Q: The target is a transposase IS200-like domain-containing protein from Bacillota.

Target sequence: MPRKKKIWYPGAMYHIMCRGNHRQNIFWDDADRQFYLMTLLQVKQLYPFFLYSYCLMDNHVHLQVETTDFEISKIMQRINKAYAVYFNEKYNFVGHLFQGRFQWELIDKDSYNLELSRYIHLNPVRAEIIKDPLDYHWSSYSAYILGTQENLVDTTKILEYFSEPKREKYKRFVEGNEVPGTDKLLLSP

Starting minibinder: LNPLYVRAALALVEALRKRGDLSLDEIFDKVTRFLTFVYAVAQELEKEGFRLVEAYQITDGDNATLVFISERGGERVTVRRDARTGAQTVRRER

Backbone model:
Amino acid sequence: MPRKKKIWYPGAMYHIMCRGNHRQNIFWDDADRQFYLMTLLQVKQLYPFFLYSYCLMDNHVHLQVETTDFEISKIMQRINKAYAVYFNEKYNFVGHLFQGRFQWELIDKDSYNLELSRYIHLNPVRAEIIKDPLDYHWSSYSAYILGTQENLVDTTKILEYFSEPKREKYKRFVEGNEVPGTDKLLLSP
Amino acid sequence: LNPLYVRAALALVEALRKRGDLSLDEIFDKVTRFLTFVYAVAQELEKEGFRLVEAYQITDGDNATLVFISERGGERVTVRRDARTGAQTVRRER
């Protein structure tokens, strides 16, 4: 946001949204999505942060991030640069892949983190791409339900809101009510 | 994520950290270039029906050679690529 002053401190939590320039698709095939996820992993390993959820839509990305020692701007600059390098090489793309700076909303209350994870995981359902959120392969939902992606997605903080069986209870929370009322905290594509 | 690419990337990060003369940004840029090349080679081989079975880097100072080994049935293809220049050789074995 060129006019919005970025707020950062260690431990800050964010809802992040990145969109393709002119709303173009930033993922043209599944290998592109796989590379983006690999980029998240590489940045996470070199510029540590917690990734609580993600969803890769055709022309935009949602991330739920908690920073540690690195500013959110640095983390996102590395992610977007690496993916743009890949995209330019593969497609001989000229110009800016992403629209300006990433959009962000600071999450200043822990209670909103749970709701945000539900919003991000339900995004493909709200976009009418699929009916069952677990069928969307390009979100972090399988990390919560099936225990996949342990090196990439940090599920513990969200799952700690639930007593055992945590994964089943999280699934009921996400899928049991399809219209939660937290829209004011969430960035729109 | 393909475990092969994850292991190859982690091995490269470890090797570059051991040099002690690279900034974090420099390490990241080198790993990004490595991964971009790995994904490009793998996609070309997959178009021909090959499956990547091994990828690694041979490092000699600042020089690096990327090695990709792929298979299709009884055929094996080894691609060697100079990381700096992009010069490439391909060897096919049956």

All structures and outcomes here come from computed predictions, not from measurements.

The first mutant is Y39→F, in the binder's second helix, where the tyrosine lies against target Q34, F35 and M38. What does removing its hydroxyl do?

A: Predicted binding is improved, and Y39→F is carried forward. The phenylalanine keeps those neighbours and adds target A31, so a less polar ring may suit this largely hydrophobic patch. Contacts shift elsewhere too: binder N2 and R17 gain hydrogen bonds to target Q34 and Q45, respectively, while binder V6 leaves target M38.

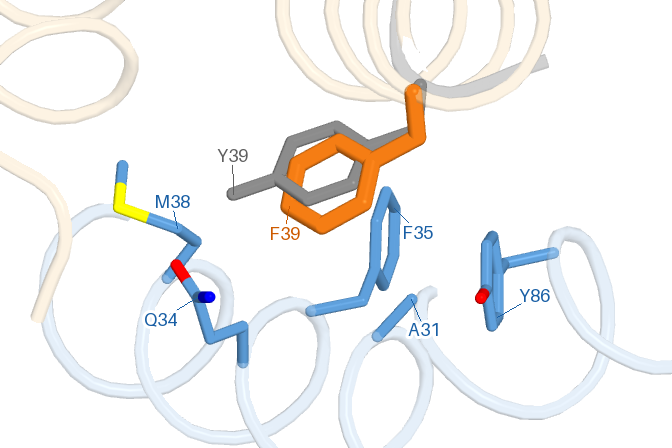
Y39→F beside target A31, Q34, F35 and M38, with the old side chain gray, the new one orange and target residues blue. Dashes in these pictures mark polar contacts in a single prediction; the description keeps to bonds found in a majority of the models.

Q: In the same helix, binder L24 touches target Y47 and F70. How does L24→I compare with the best design so far?

A: Predicted binding is essentially unchanged, so leucine stays. Isoleucine keeps target Y47 and exchanges F70 for L46, plausibly an even trade of hydrophobic contacts.

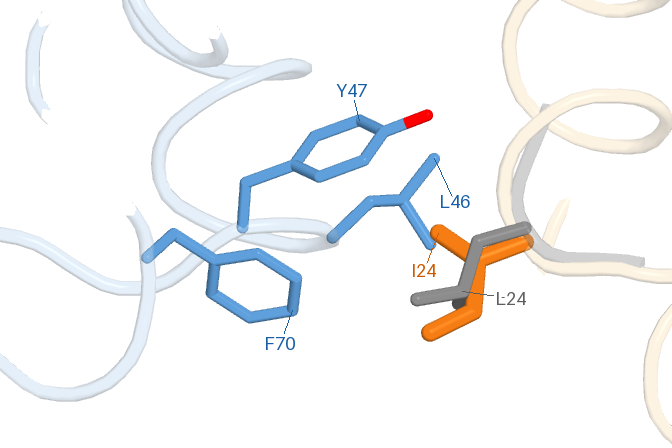
L24→I with target L46, Y47 and F70.

Q: Binder F28, also in the second helix, sits among target Q42, V43, L46, Y47, R78 and A82. What happens with F28→D?

A: Predicted affinity is higher, and this mutant becomes the best design so far. Aspartate gives up target V43 and A82, but hydrogen-bonds to Q42 and forms a salt bridge with R78, while still touching L46 and Y47. Binder D29 also gains a salt bridge to target K81. The likely lesson is that this site offers polar partners that a phenylalanine side chain cannot fully use.

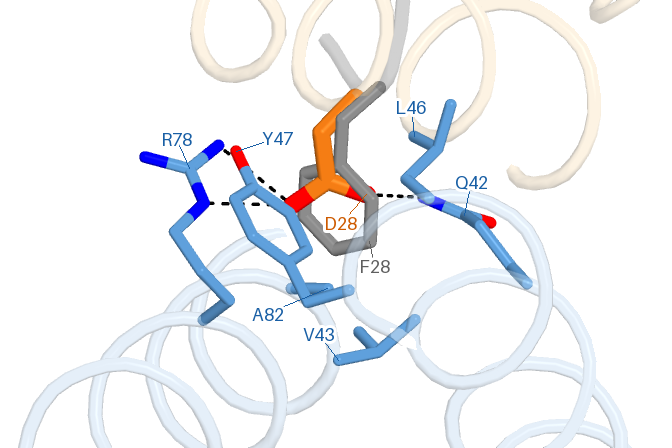
F28→D among target Q42, V43, L46, Y47, R78 and A82.

Q: With D28 in place, binder L24 touches target Y47 and F70 and makes a backbone hydrogen bond to Y47. What does L24→I do in this setting?

A: It makes no appreciable difference to predicted binding and is not kept. Isoleucine again meets target L46 and Y47. The backbone hydrogen bond goes, as does a salt bridge between binder D25 and target R78, apparently at little net cost.

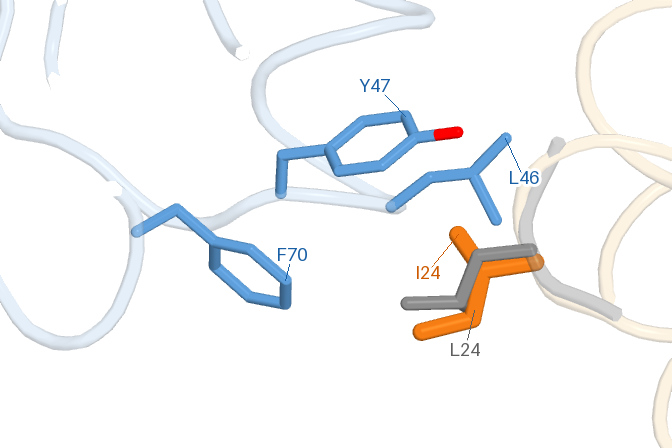
L24→I near target L46, Y47 and F70.

Q: The next mutant combines V13→I and F68→A. Binder V13, in the first helix, only grazes target L46, and binder F68, in the second strand, has no lasting contact with the target. How does the pair fare?

A: Predicted binding is stronger, and both substitutions join the best design so far. The isoleucine rests against target Q45, while binder N2 and Y5 pick up contacts with target Q34. The new alanine has no consistent target partner either. The longer side chain at position 13 may fill the interface better, or the smaller one at 68 may change how the binder settles, but neither can be credited alone.

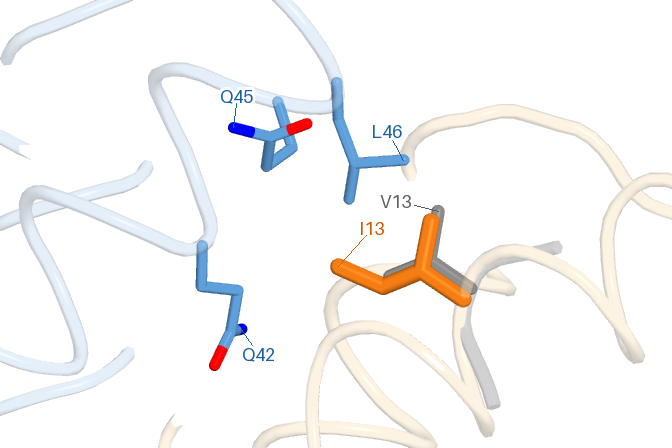
V13→I beside target Q42, Q45 and L46.

Q: What about L24→I together with T36→V? The binder's leucine still meets target Y47 and F70, and its threonine, further along the second helix, touches target Y86 and E89.

A: Predicted affinity stays about level, and neither is adopted. The isoleucine makes its familiar exchange of target F70 for L46. Valine, similar in shape to threonine, keeps target Y86 and E89 and adds F35, which suggests that the threonine hydroxyl is dispensable.

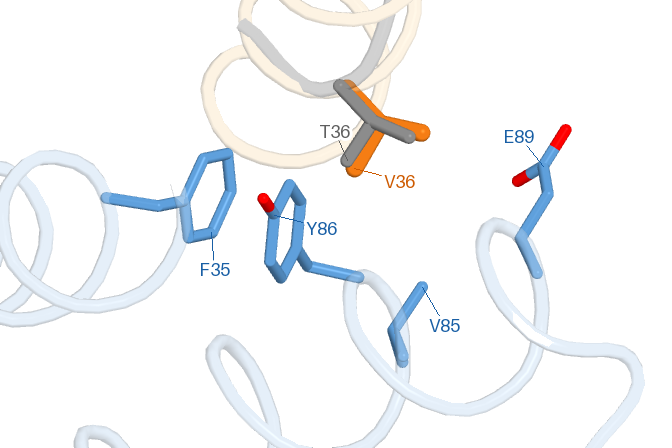
T36→V with target F35, V85, Y86 and E89.

Q: Binder A9, in the first helix, makes only glancing contact with target M38. What comes of A9→L?

A: The substitution is predicted to be harmless but no help, so alanine remains. Leucine reaches target M38, L41 and Q42, and binder I13 now touches target L46. These contacts do not explain why the extra packing brings no benefit.

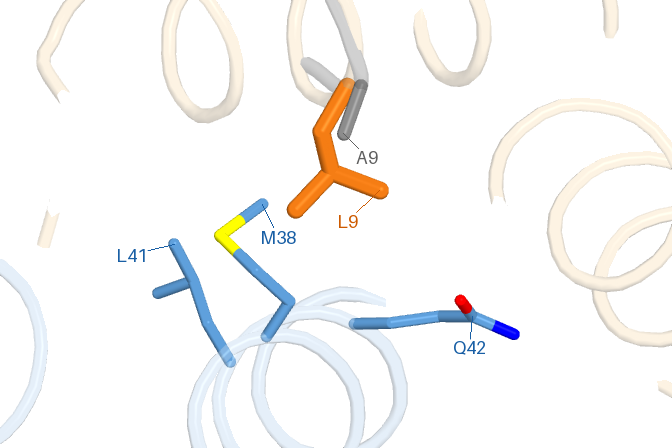
A9→L facing target M38, L41 and Q42.

Q: Binder I27, in the second helix, leans on target L46. How does I27→S, a change to a small polar residue, turn out?

A: Predicted binding is unchanged, and isoleucine is retained. Serine still touches target L46, and binder F39 gains contact with target Y86. A bulky hydrophobic side chain seems unnecessary at position 27.

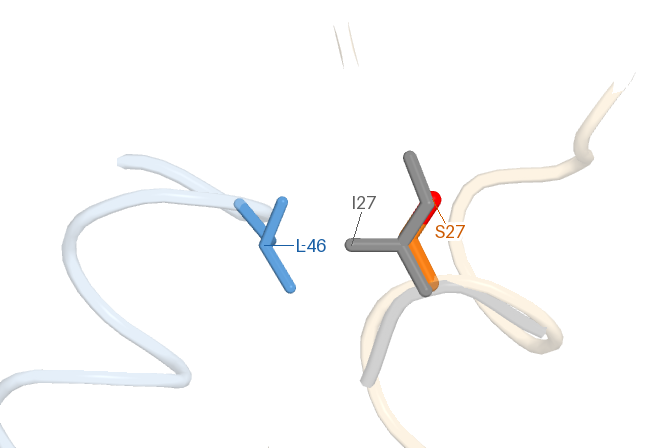
I27→S next to target L46.

Q: Another mutant pairs Y5→A with D25→N. Binder Y5, in the first helix, touches target Q34 and M38. Binder D25, in the second, forms salt bridges with target K74 and R78, plus hydrogen bonds to Y47 and R78. What is the result?

A: The pair leaves predicted affinity about where it was and is set aside. Alanine only brushes target M38, and binder N2 loses its hydrogen bond to target Q34. Asparagine cannot form salt bridges, but it preserves the hydrogen bonds and makes one to target K74. A neutral polar group may therefore be enough at position 25.

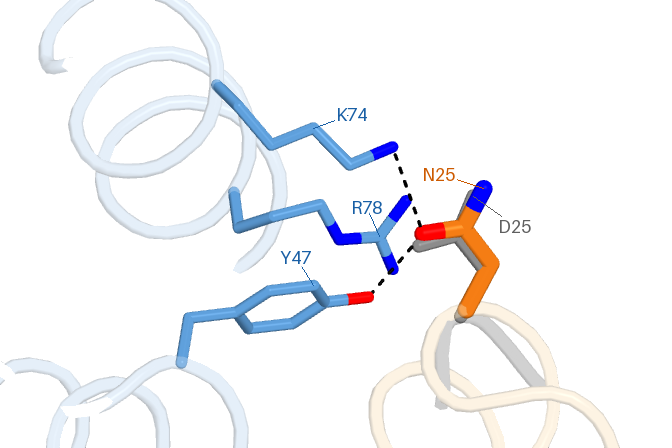
D25→N among target Y47, K74 and R78.

Q: Binder Q43, in the second helix, hydrogen-bonds to target D29 and K90. What does Q43→D do?

A: There is no clear change in predicted binding, so glutamine stays. The aspartate forms a salt bridge with target K90 but also sits close to the negative charge of target D29. Attraction and repulsion may roughly cancel, whereas neutral glutamine can pair with both.

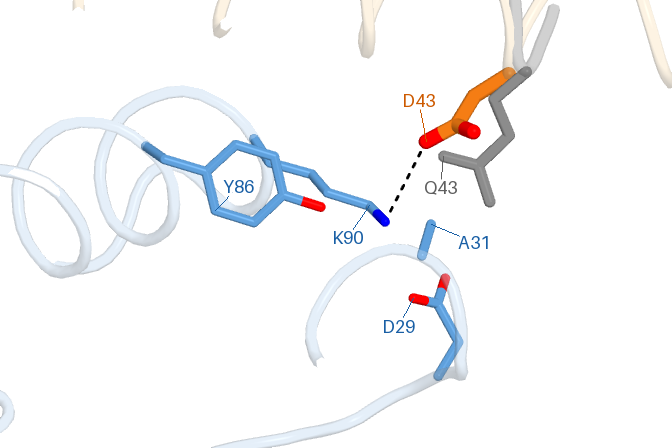
Q43→D with target D29, A31, Y86 and K90.

Q: Returning to binder I27 and its contact with target L46, what happens with I27→R?

A: Predicted binding is neither stronger nor weaker, and the substitution is not kept. Arginine also lies against target L46, while binder R17 loses its hydrogen bond to the backbone of target Q45. Taken with the serine mutant, this suggests that position 27 tolerates a wide range of size and polarity.

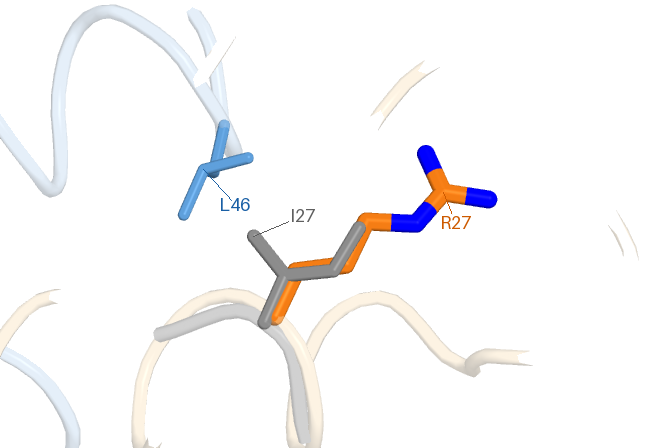
I27→R beside target L46.

Q: Now L24→I comes alone, on the design carrying I13 and A68. The leucine has its contacts with target Y47 and F70, including the backbone hydrogen bond to Y47. How does it compare?

A: Predicted affinity is again much the same, and leucine stays. Isoleucine touches target L46 and Y47 without that hydrogen bond, and binder I13 also reaches target L46. The two isomers look interchangeable in every background tried.

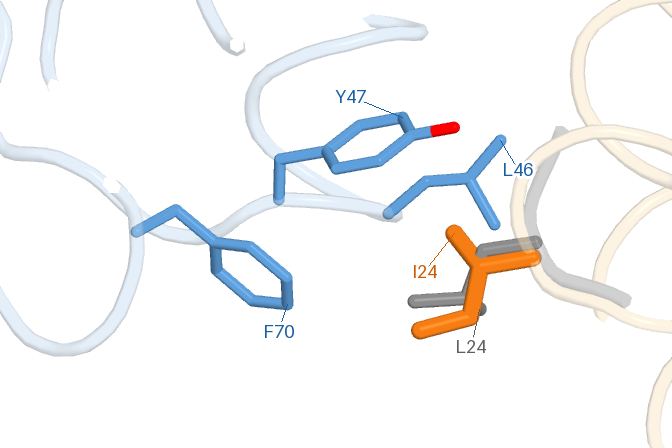
L24→I alongside target L46, Y47 and F70.

Q: In the first helix, binder V6 touches target M38 and L41, and binder L10 touches target Q45. What follows from V6→K with L10→M?

A: Together they are predicted to be neutral, and neither is carried forward. Lysine keeps target L41 and swaps M38 for N151, while methionine keeps target Q45 and adds L41. Both side chains are long and flexible, which may let them supply comparable packing.

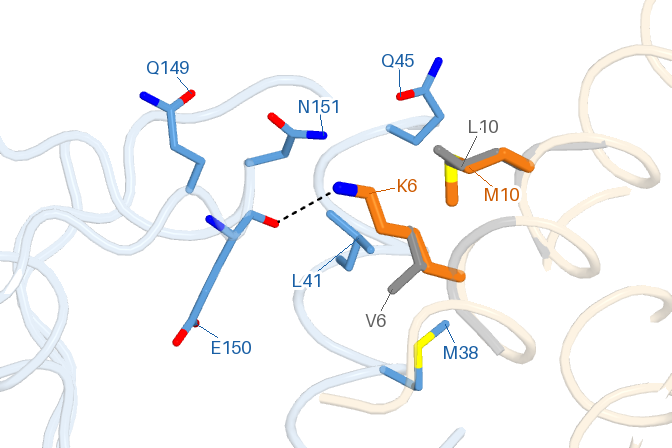
V6→K and L10→M near target M38, L41, Q45 and N151.

Q: The binder's own D29, in the second helix, forms salt bridges with target R78 and K81. What is the effect of D29→E?

A: Predicted binding holds steady, so aspartate remains. Glutamate makes the same salt bridges, probably because the flexible target side chains can accommodate its extra length.

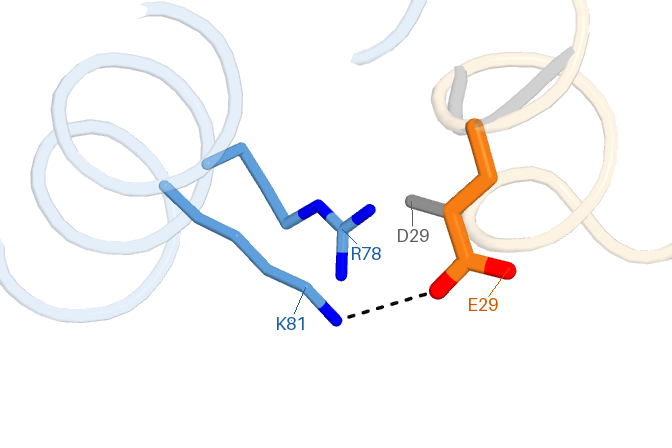
D29→E facing target R78 and K81.

Q: Binder T36 lies against target Y86 and E89. How does T36→P fare?

A: Predicted binding is greatly reduced, and threonine is kept. Proline touches target F35 and Y86 but loses E89. Further away, binder N2 and Y5 let go of target Q34, and binder D25 loses its backbone hydrogen bond to target R78. Proline lacks the backbone NH that helices use for hydrogen bonding. Since valine is tolerated here, distortion of the second helix is a likelier cause than loss of the hydroxyl.

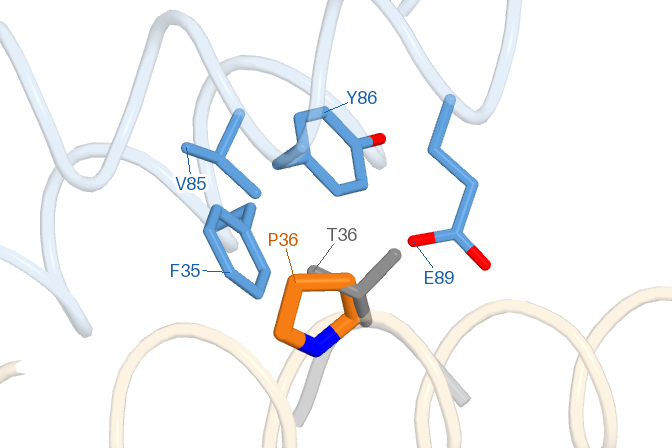
T36→P beside target F35, V85, Y86 and E89.

Q: What about V6→I with D28→W? Binder V6 meets target M38 and L41, while binder D28 hydrogen-bonds to target Q42, touches L46 and forms a salt bridge with R78.

A: Predicted affinity roughly matches that of the best design so far, which stays as it is. Isoleucine touches target L41 and N151. Tryptophan spreads across target Q42, Y47, R78, K81 and A82, keeps a backbone hydrogen bond to Q42 and donates one to the backbone of R78. Position 28 therefore does not seem to require a charge. Aspartate and tryptophan both offer side-chain hydrogen bonding that phenylalanine lacks, which may be what matters, though the accompanying substitution clouds the comparison.

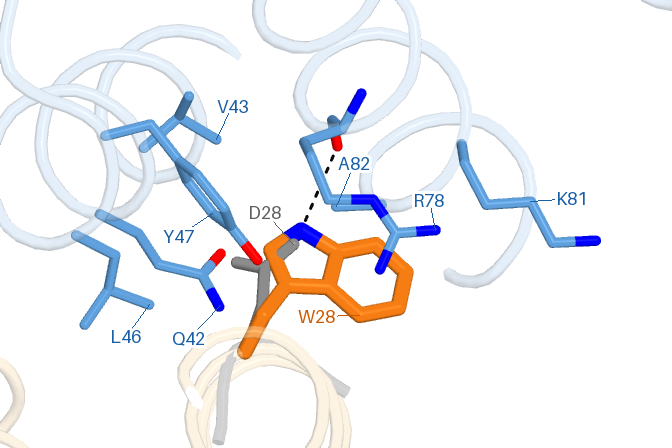
D28→W among target Q42, L46, Y47, R78, K81 and A82.

Q: The next mutant has L24→K and V31→W, both in the second helix. Binder L24 contacts target Y47 and F70, and binder V31 touches target Q42. What happens?

A: Predicted binding is far weaker, and both are discarded. Lysine still meets target Y47 and F70, but hydrogen-bonds to the backbone of L46 in place of the bond to Y47. Tryptophan reaches target F35, M38 and T39 and hydrogen-bonds to Q42, while binder D28 and T32 each lose a hydrogen bond to that glutamine. The large ring may disrupt the network around target Q42, but the lysine could share the blame.

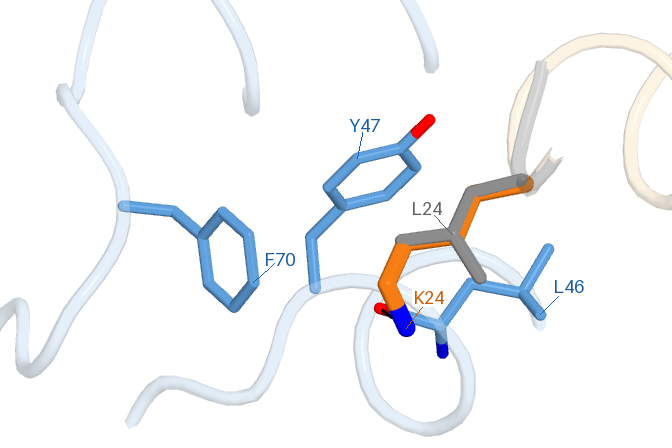
L24→K with target L46, Y47 and F70.

Q: Which design ranks highest overall?

A: It is the one carrying V13→I, F28→D, Y39→F and F68→A. Its predicted binding is far stronger than that of the start, and its interface is modelled with confidence.

Final sequence: LNPLYVRAALALIEALRKRGDLSLDEIDDKVTRFLTFVFAVAQELEKEGFRLVEAYQITDGDNATLVAISERGGERVTVRRDARTGAQTVRRER

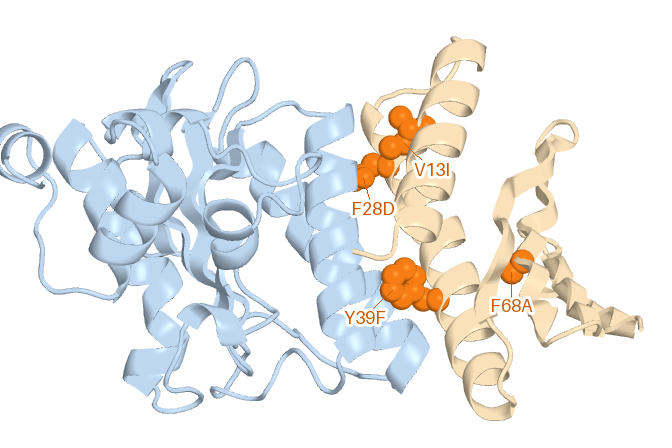
The final complex, with the target pale blue, the binder pale orange and side chains that differ from the start as orange spheres.

Q: What does this target want from a binder?

A: The predictions favor an interface carried mainly by the binder's second helix, supported by the first along target M38, L41 and Q45. They prefer phenylalanine to tyrosine at binder position 39, which joins L35 against target F35 and M38. At position 28, they favor aspartate over phenylalanine beside target Q42 and R78, with tryptophan apparently an alternative. Facing target K74, R78 and K81, binder position 25 accepts aspartate or asparagine, and 29 either acid. Leucine or isoleucine serves at 24, and 27 is permissive.

The predictions argue against proline at binder position 36 and against combining lysine at 24 with tryptophan at 31. They favor keeping the second helix regular and, probably, preserving the hydrogen bonds around target Q42.